# Fitting a small helical binder to a sigma factor domain

The target is an RNA polymerase sigma factor 70 region 4 type 2 domain-containing protein from Amycolatopsis antarctica. Its helices mix greasy side chains with polar and charged ones, so a binder must cover hydrophobic surface while accommodating groups that are costly to strip of water.

Target sequence: MDSVIHRIAREAGLSRARSGRLRRRLAESPRWQALIAPARTDHGARRVRARVIAEVRAELAPRTDTSTLQRAVHTAVLLDEVSLLPPRQRYALWSAAIEGRPAADIARRTGWTASQVHRLLGSALTTVTVRAQRW

Starting binder, 66 residues: MSRHEEVLAELKRRVDAQDFLEPQHKANIKRLLEEQAEELERRGESAENLFYVYNFLIRLARRAKQ

Backbone model:
């Protein structure tokens, strides 16, 4: 949860000081403690994330234009979904999309087959695009 | 030409128009889109899914540049 707040604040252009004040104001709210009660499942964790995002939006809306805030939230959810991928899918996606490695290079480095690399990438892309699209 | 090939060609043009991307990164994104287009066509899935993949890859690349 703290990582999602941090990502939203950074993508919205908040300074470190403003981000700190945002976190403190949220943490001091009695509602916040009920919002962030530990989740036991991935479904529960995403429900907590949605509630946290709604609270962060409400806090930032008076001081941040709508398109900037919406973009910051969408990007934060996208990065959160990447971090939630199974390890092999996350590695394949990061290697291909961020580091720019061809599937053959990924296969060589990992010992996986090229077919397995393509399957991991397809699964990763499907998962993150479906899950992030709502936002 | 299939619908998948049409959409792929358009998205490749959009990738090339992204001034913040280095040529190597443009080539890598286009290769990923090609592979996904082939996979979608093989599965009989809509070519429109390529727009979501493109948007995701562009957003991820912008974030990595920051």

All structures and outcomes here are computed rather than measured, and real binding may differ. Each step changes the binder and compares it with the reference, the best design so far. The first reference is the starting binder, which has no reliable modelled position on the target.

## Step 1: Y52H/L57K

If Y52H/L57K were the only difference from the reference, would binding remain the same?

Result: Yes, it is predicted to stay about the same. Both changes make the binder's third helix more polar, but neither design docks convincingly, so there are no contacts to compare.

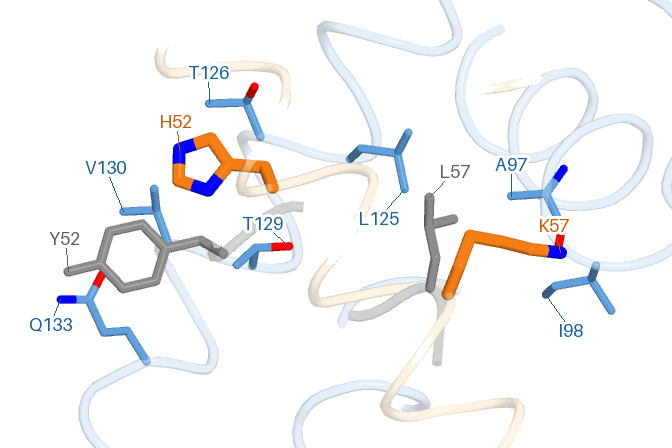
Y52H/L57K with target L125, T129 and Q133, showing old side chains in gray, new ones in orange and target residues in blue. Each close-up shows one of several predicted models, with close polar atoms joined by dashes; the description keeps to bonds found in a majority of the models.

## Step 2: F56Y

Does F56Y weaken the interaction between binder and target?

Result: Yes, the predicted interaction weakens. Tyrosine keeps the bulky ring on the third helix and adds a hydroxyl. With the placement still uncertain, contacts cannot explain the loss.

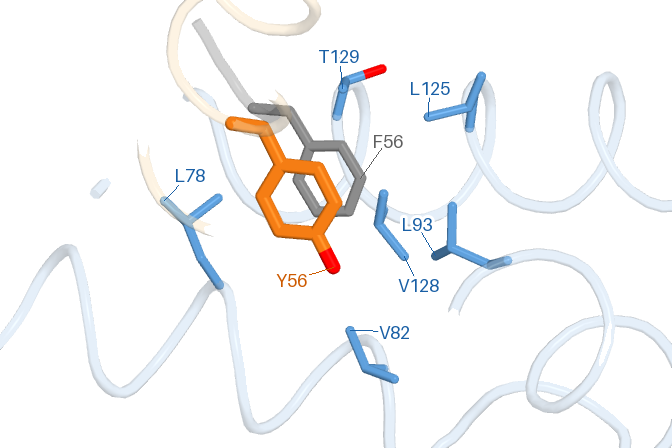
F56Y with target L78, L125 and T129.

## Step 3: Y52D/R63K

How would binding shift if the binder took on Y52D/R63K?

Result: It is not expected to shift much. The third helix trades a ring for an acid and one positive side chain for another, yet the binder finds no settled position.

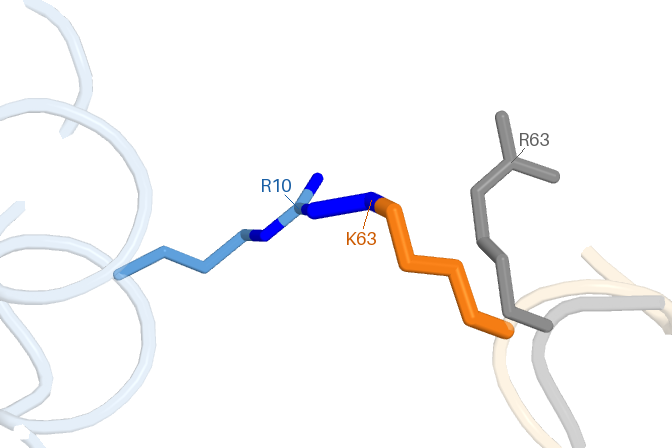
R63K with target R10, the old binder laid onto the new pose.

## Step 4: E35F/Y52A

What would you expect E35F/Y52A to do to binding strength, if anything?

Result: Probably nothing much, by the prediction. The second helix gains a ring in place of an acid and the third loses one, leaving the docking unresolved.

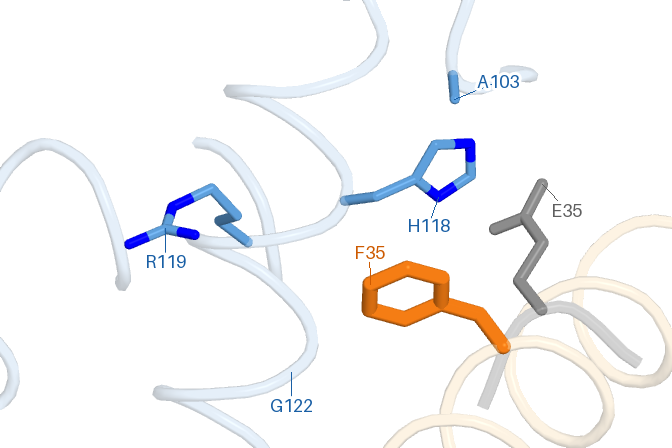
E35F with target H118, R119 and G122.

## Step 5: V53F/R59Y

With V53F/R59Y as the only difference, would binding stay the same?

Result: No, it is predicted to decrease. Two more aromatic rings on the third helix yield no dependable interface, and neither can be blamed individually.

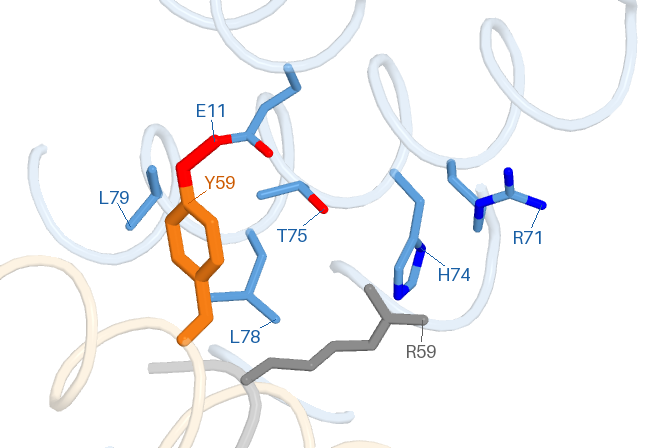
R59Y with target R71, H74, T75 and L78.

## Step 6: L60W/R63D

Does L60W/R63D loosen the binder's hold on the target?

Result: Yes, the modelled hold weakens. This pair adds bulk and reverses a charge near the end of the third helix. Without a trustworthy complex, the cause stays open.

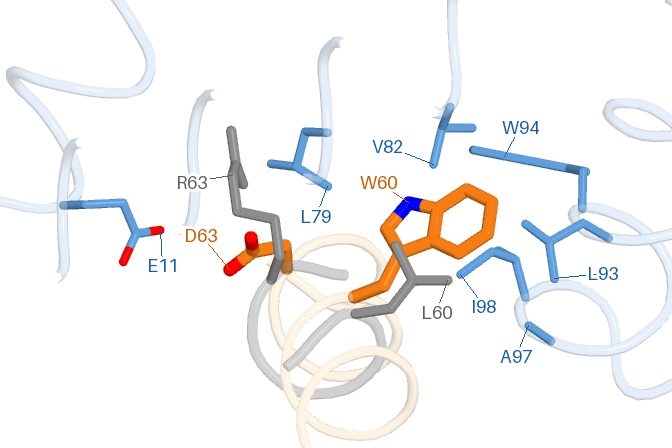
L60W/R63D with target E11, L79, L93 and I98.

## Step 7: F56V

How would binding respond to F56V?

Result: It is predicted to strengthen greatly. The binder now docks confidently, with V56 resting against target L78 and T129. Since both phenylalanine and tyrosine leave it unplaced, a ring here plausibly holds the helices apart, whereas compact valine lets them meet. This design becomes the reference.

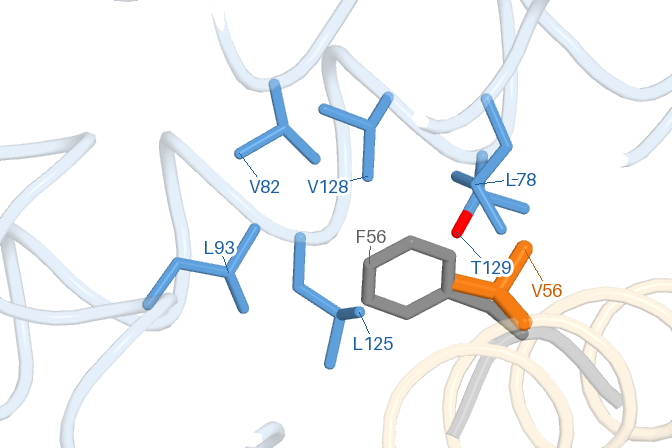
F56V with target L78, L125 and T129.

## Step 8: N49M/R63E

What do you expect N49M/R63E to do to binding?

Result: Weaken it sharply, according to the prediction. On the third helix, M49 reaches target T129, where asparagine had no steady partner. Binder R63 had a salt bridge to target E11, though it lay near positive R10. E63 instead pairs with target R7 and R10 but faces the like charge of E11.

Binder N28 and R59 also lose hydrogen bonds to the target's R101 backbone and H74, respectively. These losses may outweigh the new salt bridges.

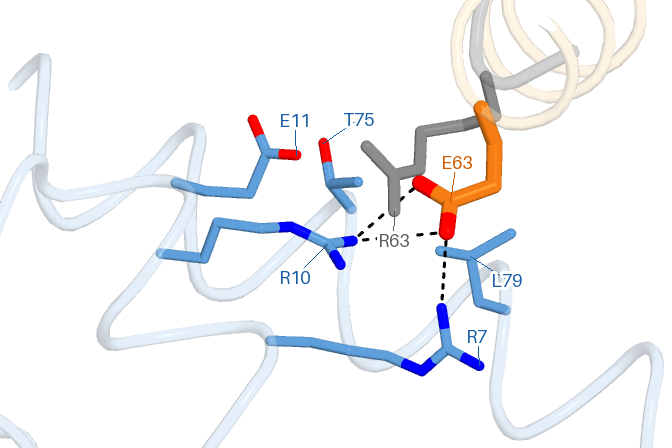
R63E with target R7, R10, E11 and L79.

## Step 9: V53N

Would binding remain the same with V53N alone?

Result: No, computed binding decreases. V53 lies against target T129, while N53 hydrogen-bonds to it and touches L125. Binder Q36 gains a bond to target T126, but binder L60 loses touch with target A97. The new bonds may not repay the cost of burying a polar amide.

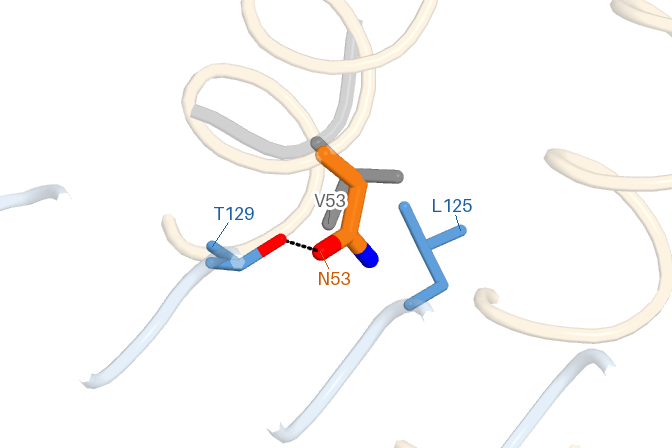
V53N with target L125 and T129.

## Step 10: N49M/Y52A

Does N49M/Y52A weaken the interaction?

Result: No, the predicted interaction tightens. M49 brushes target T129, V130 and Q133, where asparagine made no lasting contact. Y52 leaned on target Q133, while A52 only grazes it and T129. Such light contacts explain little, and neither change can take the credit alone. Both join F56V in the reference.

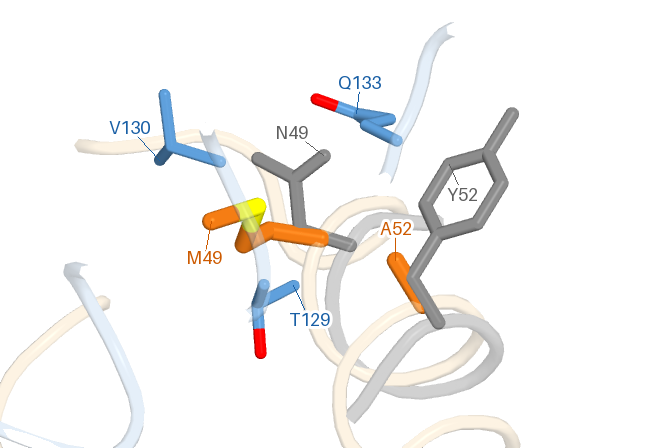
N49M/Y52A with target T129, V130 and Q133.

## Step 11: E35F/R63E

How would binding shift with E35F/R63E?

Result: It is expected to weaken greatly. F35 still lies against target H118 but cannot make glutamate's hydrogen bond to it. E63 keeps arginine's contact with target L79 and swaps an unfavorable neighbor, R10, for another, E11, without gaining a salt bridge. Either change could contribute.

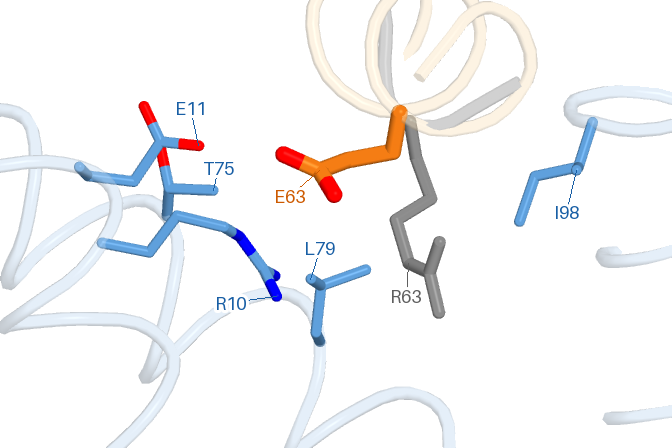
R63E with target R10, E11 and L79.

## Step 12: R63E

What would you expect from R63E by itself?

Result: Weaker predicted binding. Glutamate turns the repulsion from target R10 into a salt bridge and still touches L79, but sits close to target E11. That repulsion may cost more than the bridge returns. Where a target presents both charges, consider every neighbor.

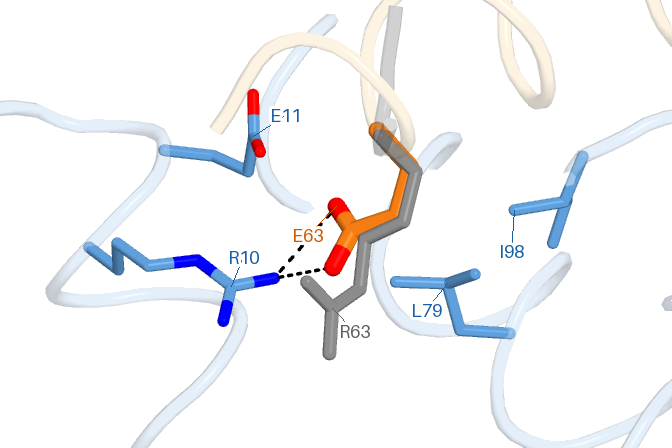
R63E with target R10, E11, L79 and I98.

## Step 13: Q36R/L60M

If Q36R/L60M were the only difference, would binding hold steady?

Result: No, it is predicted to fall. On the second helix, R36 keeps glutamine's contact with target L125, reaches G122 and hydrogen-bonds to T126. M60 retains leucine's contacts with target L93, A97 and I98 but exchanges L78 for V82. Binder L32 also loses target L121. Poorer hydrophobic fit may be responsible, though the two changes cannot be separated.

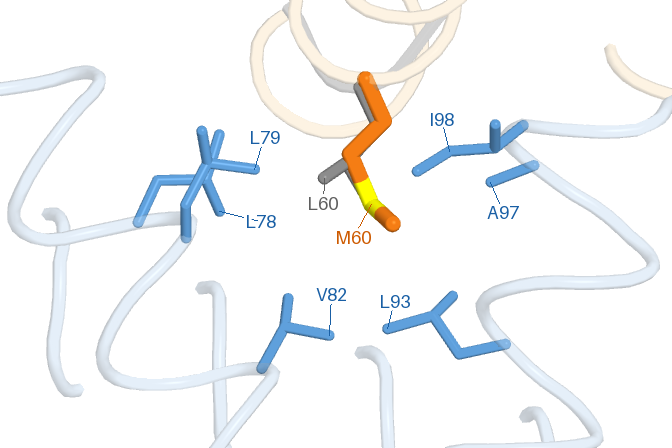
L60M with target L78, V82, L93, A97 and I98.

## Step 14: Q36M/R63E

Does Q36M/R63E weaken the interaction?

Result: Yes, the modelled interaction weakens sharply. M36 touches target L125 just as glutamine did, and E63 again bridges to target R10 while close to E11. Binder R59 lets go of target H74, and binder N28 loses its bond to the target's R101 backbone. The drop exceeds that for R63E alone, suggesting methionine adds to the cost.

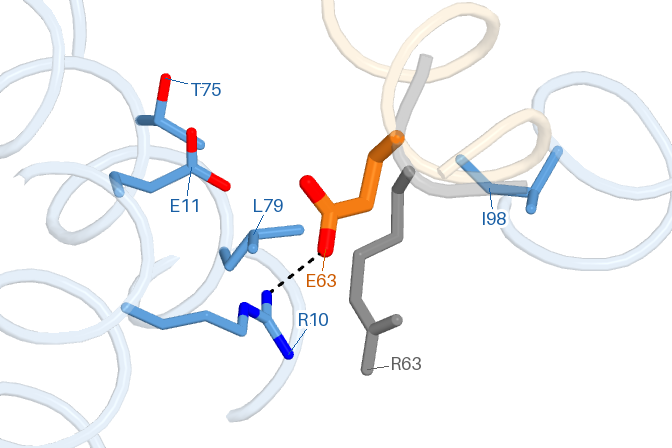
R63E with target R10, E11, T75 and L79.

## Step 15: R59Q

Which way would binding move with R59Q, if at all?

Result: It is predicted to weaken. R59 stretches along target R71 and H74, hydrogen-bonding to the histidine. The shorter glutamine gives these up and touches target L78, apparently a poor exchange here. Binder N28 also moves a backbone bond from target G100 to A96.

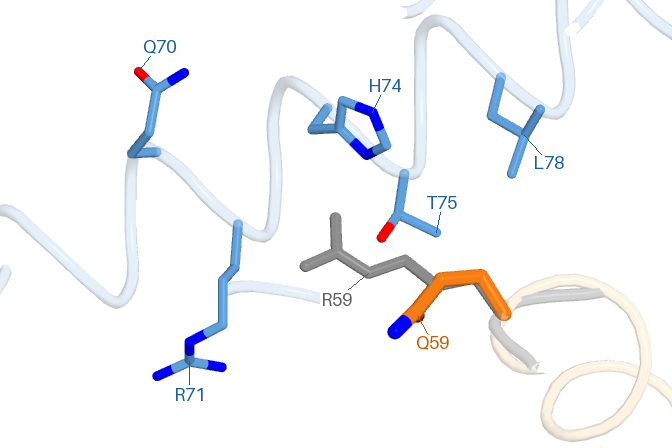
R59Q with target R71, H74 and L78.

## Step 16: L57E/A61L

What would you expect L57E/A61L to do to binding strength?

Result: Weaken it greatly in the prediction, which no longer places the binder reliably. On the third helix, L57 covered target L125 and A61 just reached target A97. A charge against leucine, extra bulk in a tight space, or both could explain this.

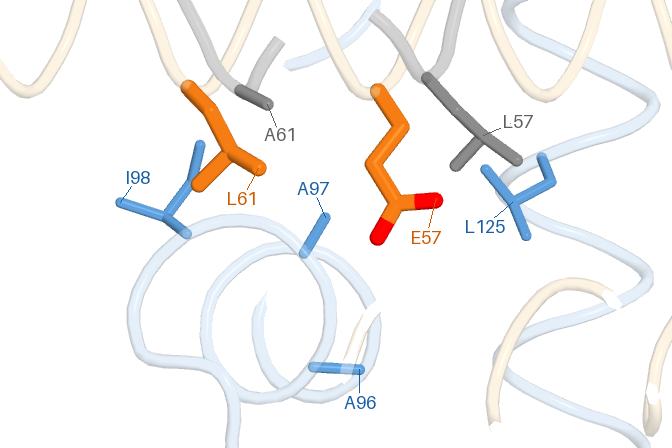
L57E/A61L with target A97, I98 and L125.

## Step 17: R59E/R63E

Would binding remain the same with R59E/R63E?

Result: Yes, predicted binding is about equal, and the reference stays. E59 leaves target R71 and H74 for T75 and L78, near negative E11. E63 bridges to target R7 and R10 and now avoids E11. Binder N28 shifts its backbone bonds from target G100 and R101 to A96 and A97.

R59E thus offsets the cost of R63E, perhaps by letting the binder settle differently. Arginine at 59 is evidently not indispensable in every setting.

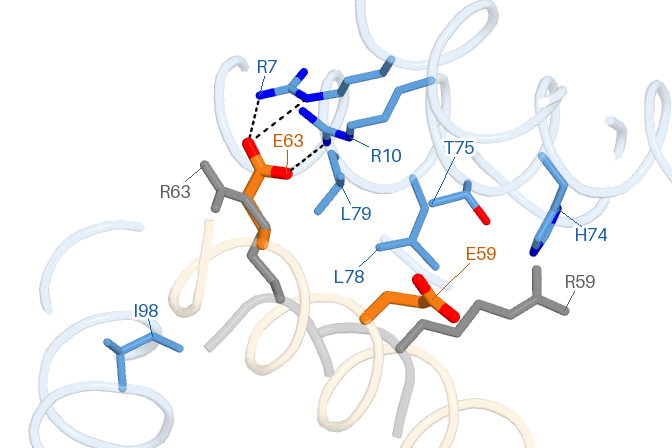
R59E/R63E with target R7, R10, T75 and L78.

The best design overall is N49M/Y52A/F56V, from step 10. It has a confidently modelled interface and is predicted to bind far better than the start.

Final sequence: MSRHEEVLAELKRRVDAQDFLEPQHKANIKRLLEEQAEELERRGESAEMLFAVYNVLIRLARRAKQ

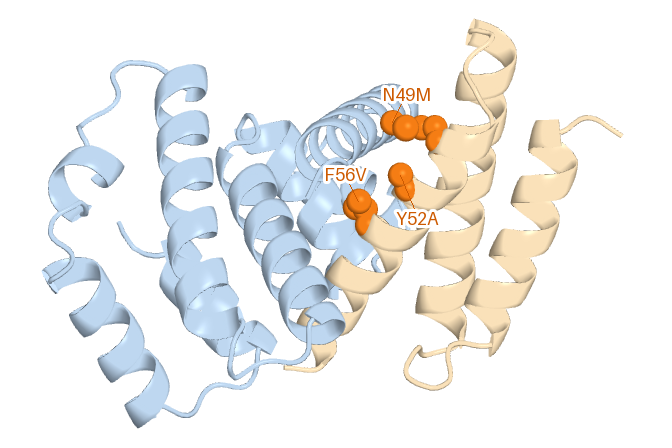
The final complex, with the target pale blue, the binder pale orange and side chains that differ from the start as orange spheres.

## What this target wants from a binder

The predictions favor a hydrophobic center built from modestly sized side chains. The clearest preference is for valine rather than an aromatic ring at binder position 56, against target L78 and T129. Around it, binder V53 meets target T129, binder L32 and L57 cover target L125, and binder L60 nestles among target L78, L93, A97 and I98. At the edge, binder M49 and A52 are favored as a pair.

Polar side chains complete the modelled interface. Binder H25 and N28 hydrogen-bond to the target's backbone at A97, G100 and R101, while binder E35 bonds to target H118 and binder R59 to target H74. The predictions favor keeping binder R59 and R63, although two glutamates together do about as well.

They disfavor asparagine at 53, glutamine at 59, glutamate at 63 without its partner at 59, and the pairs Q36R/L60M and L57E/A61L. On this surface, an added hydrogen bond or salt bridge can accompany weaker predicted binding, so weigh each against the packing and charge around it.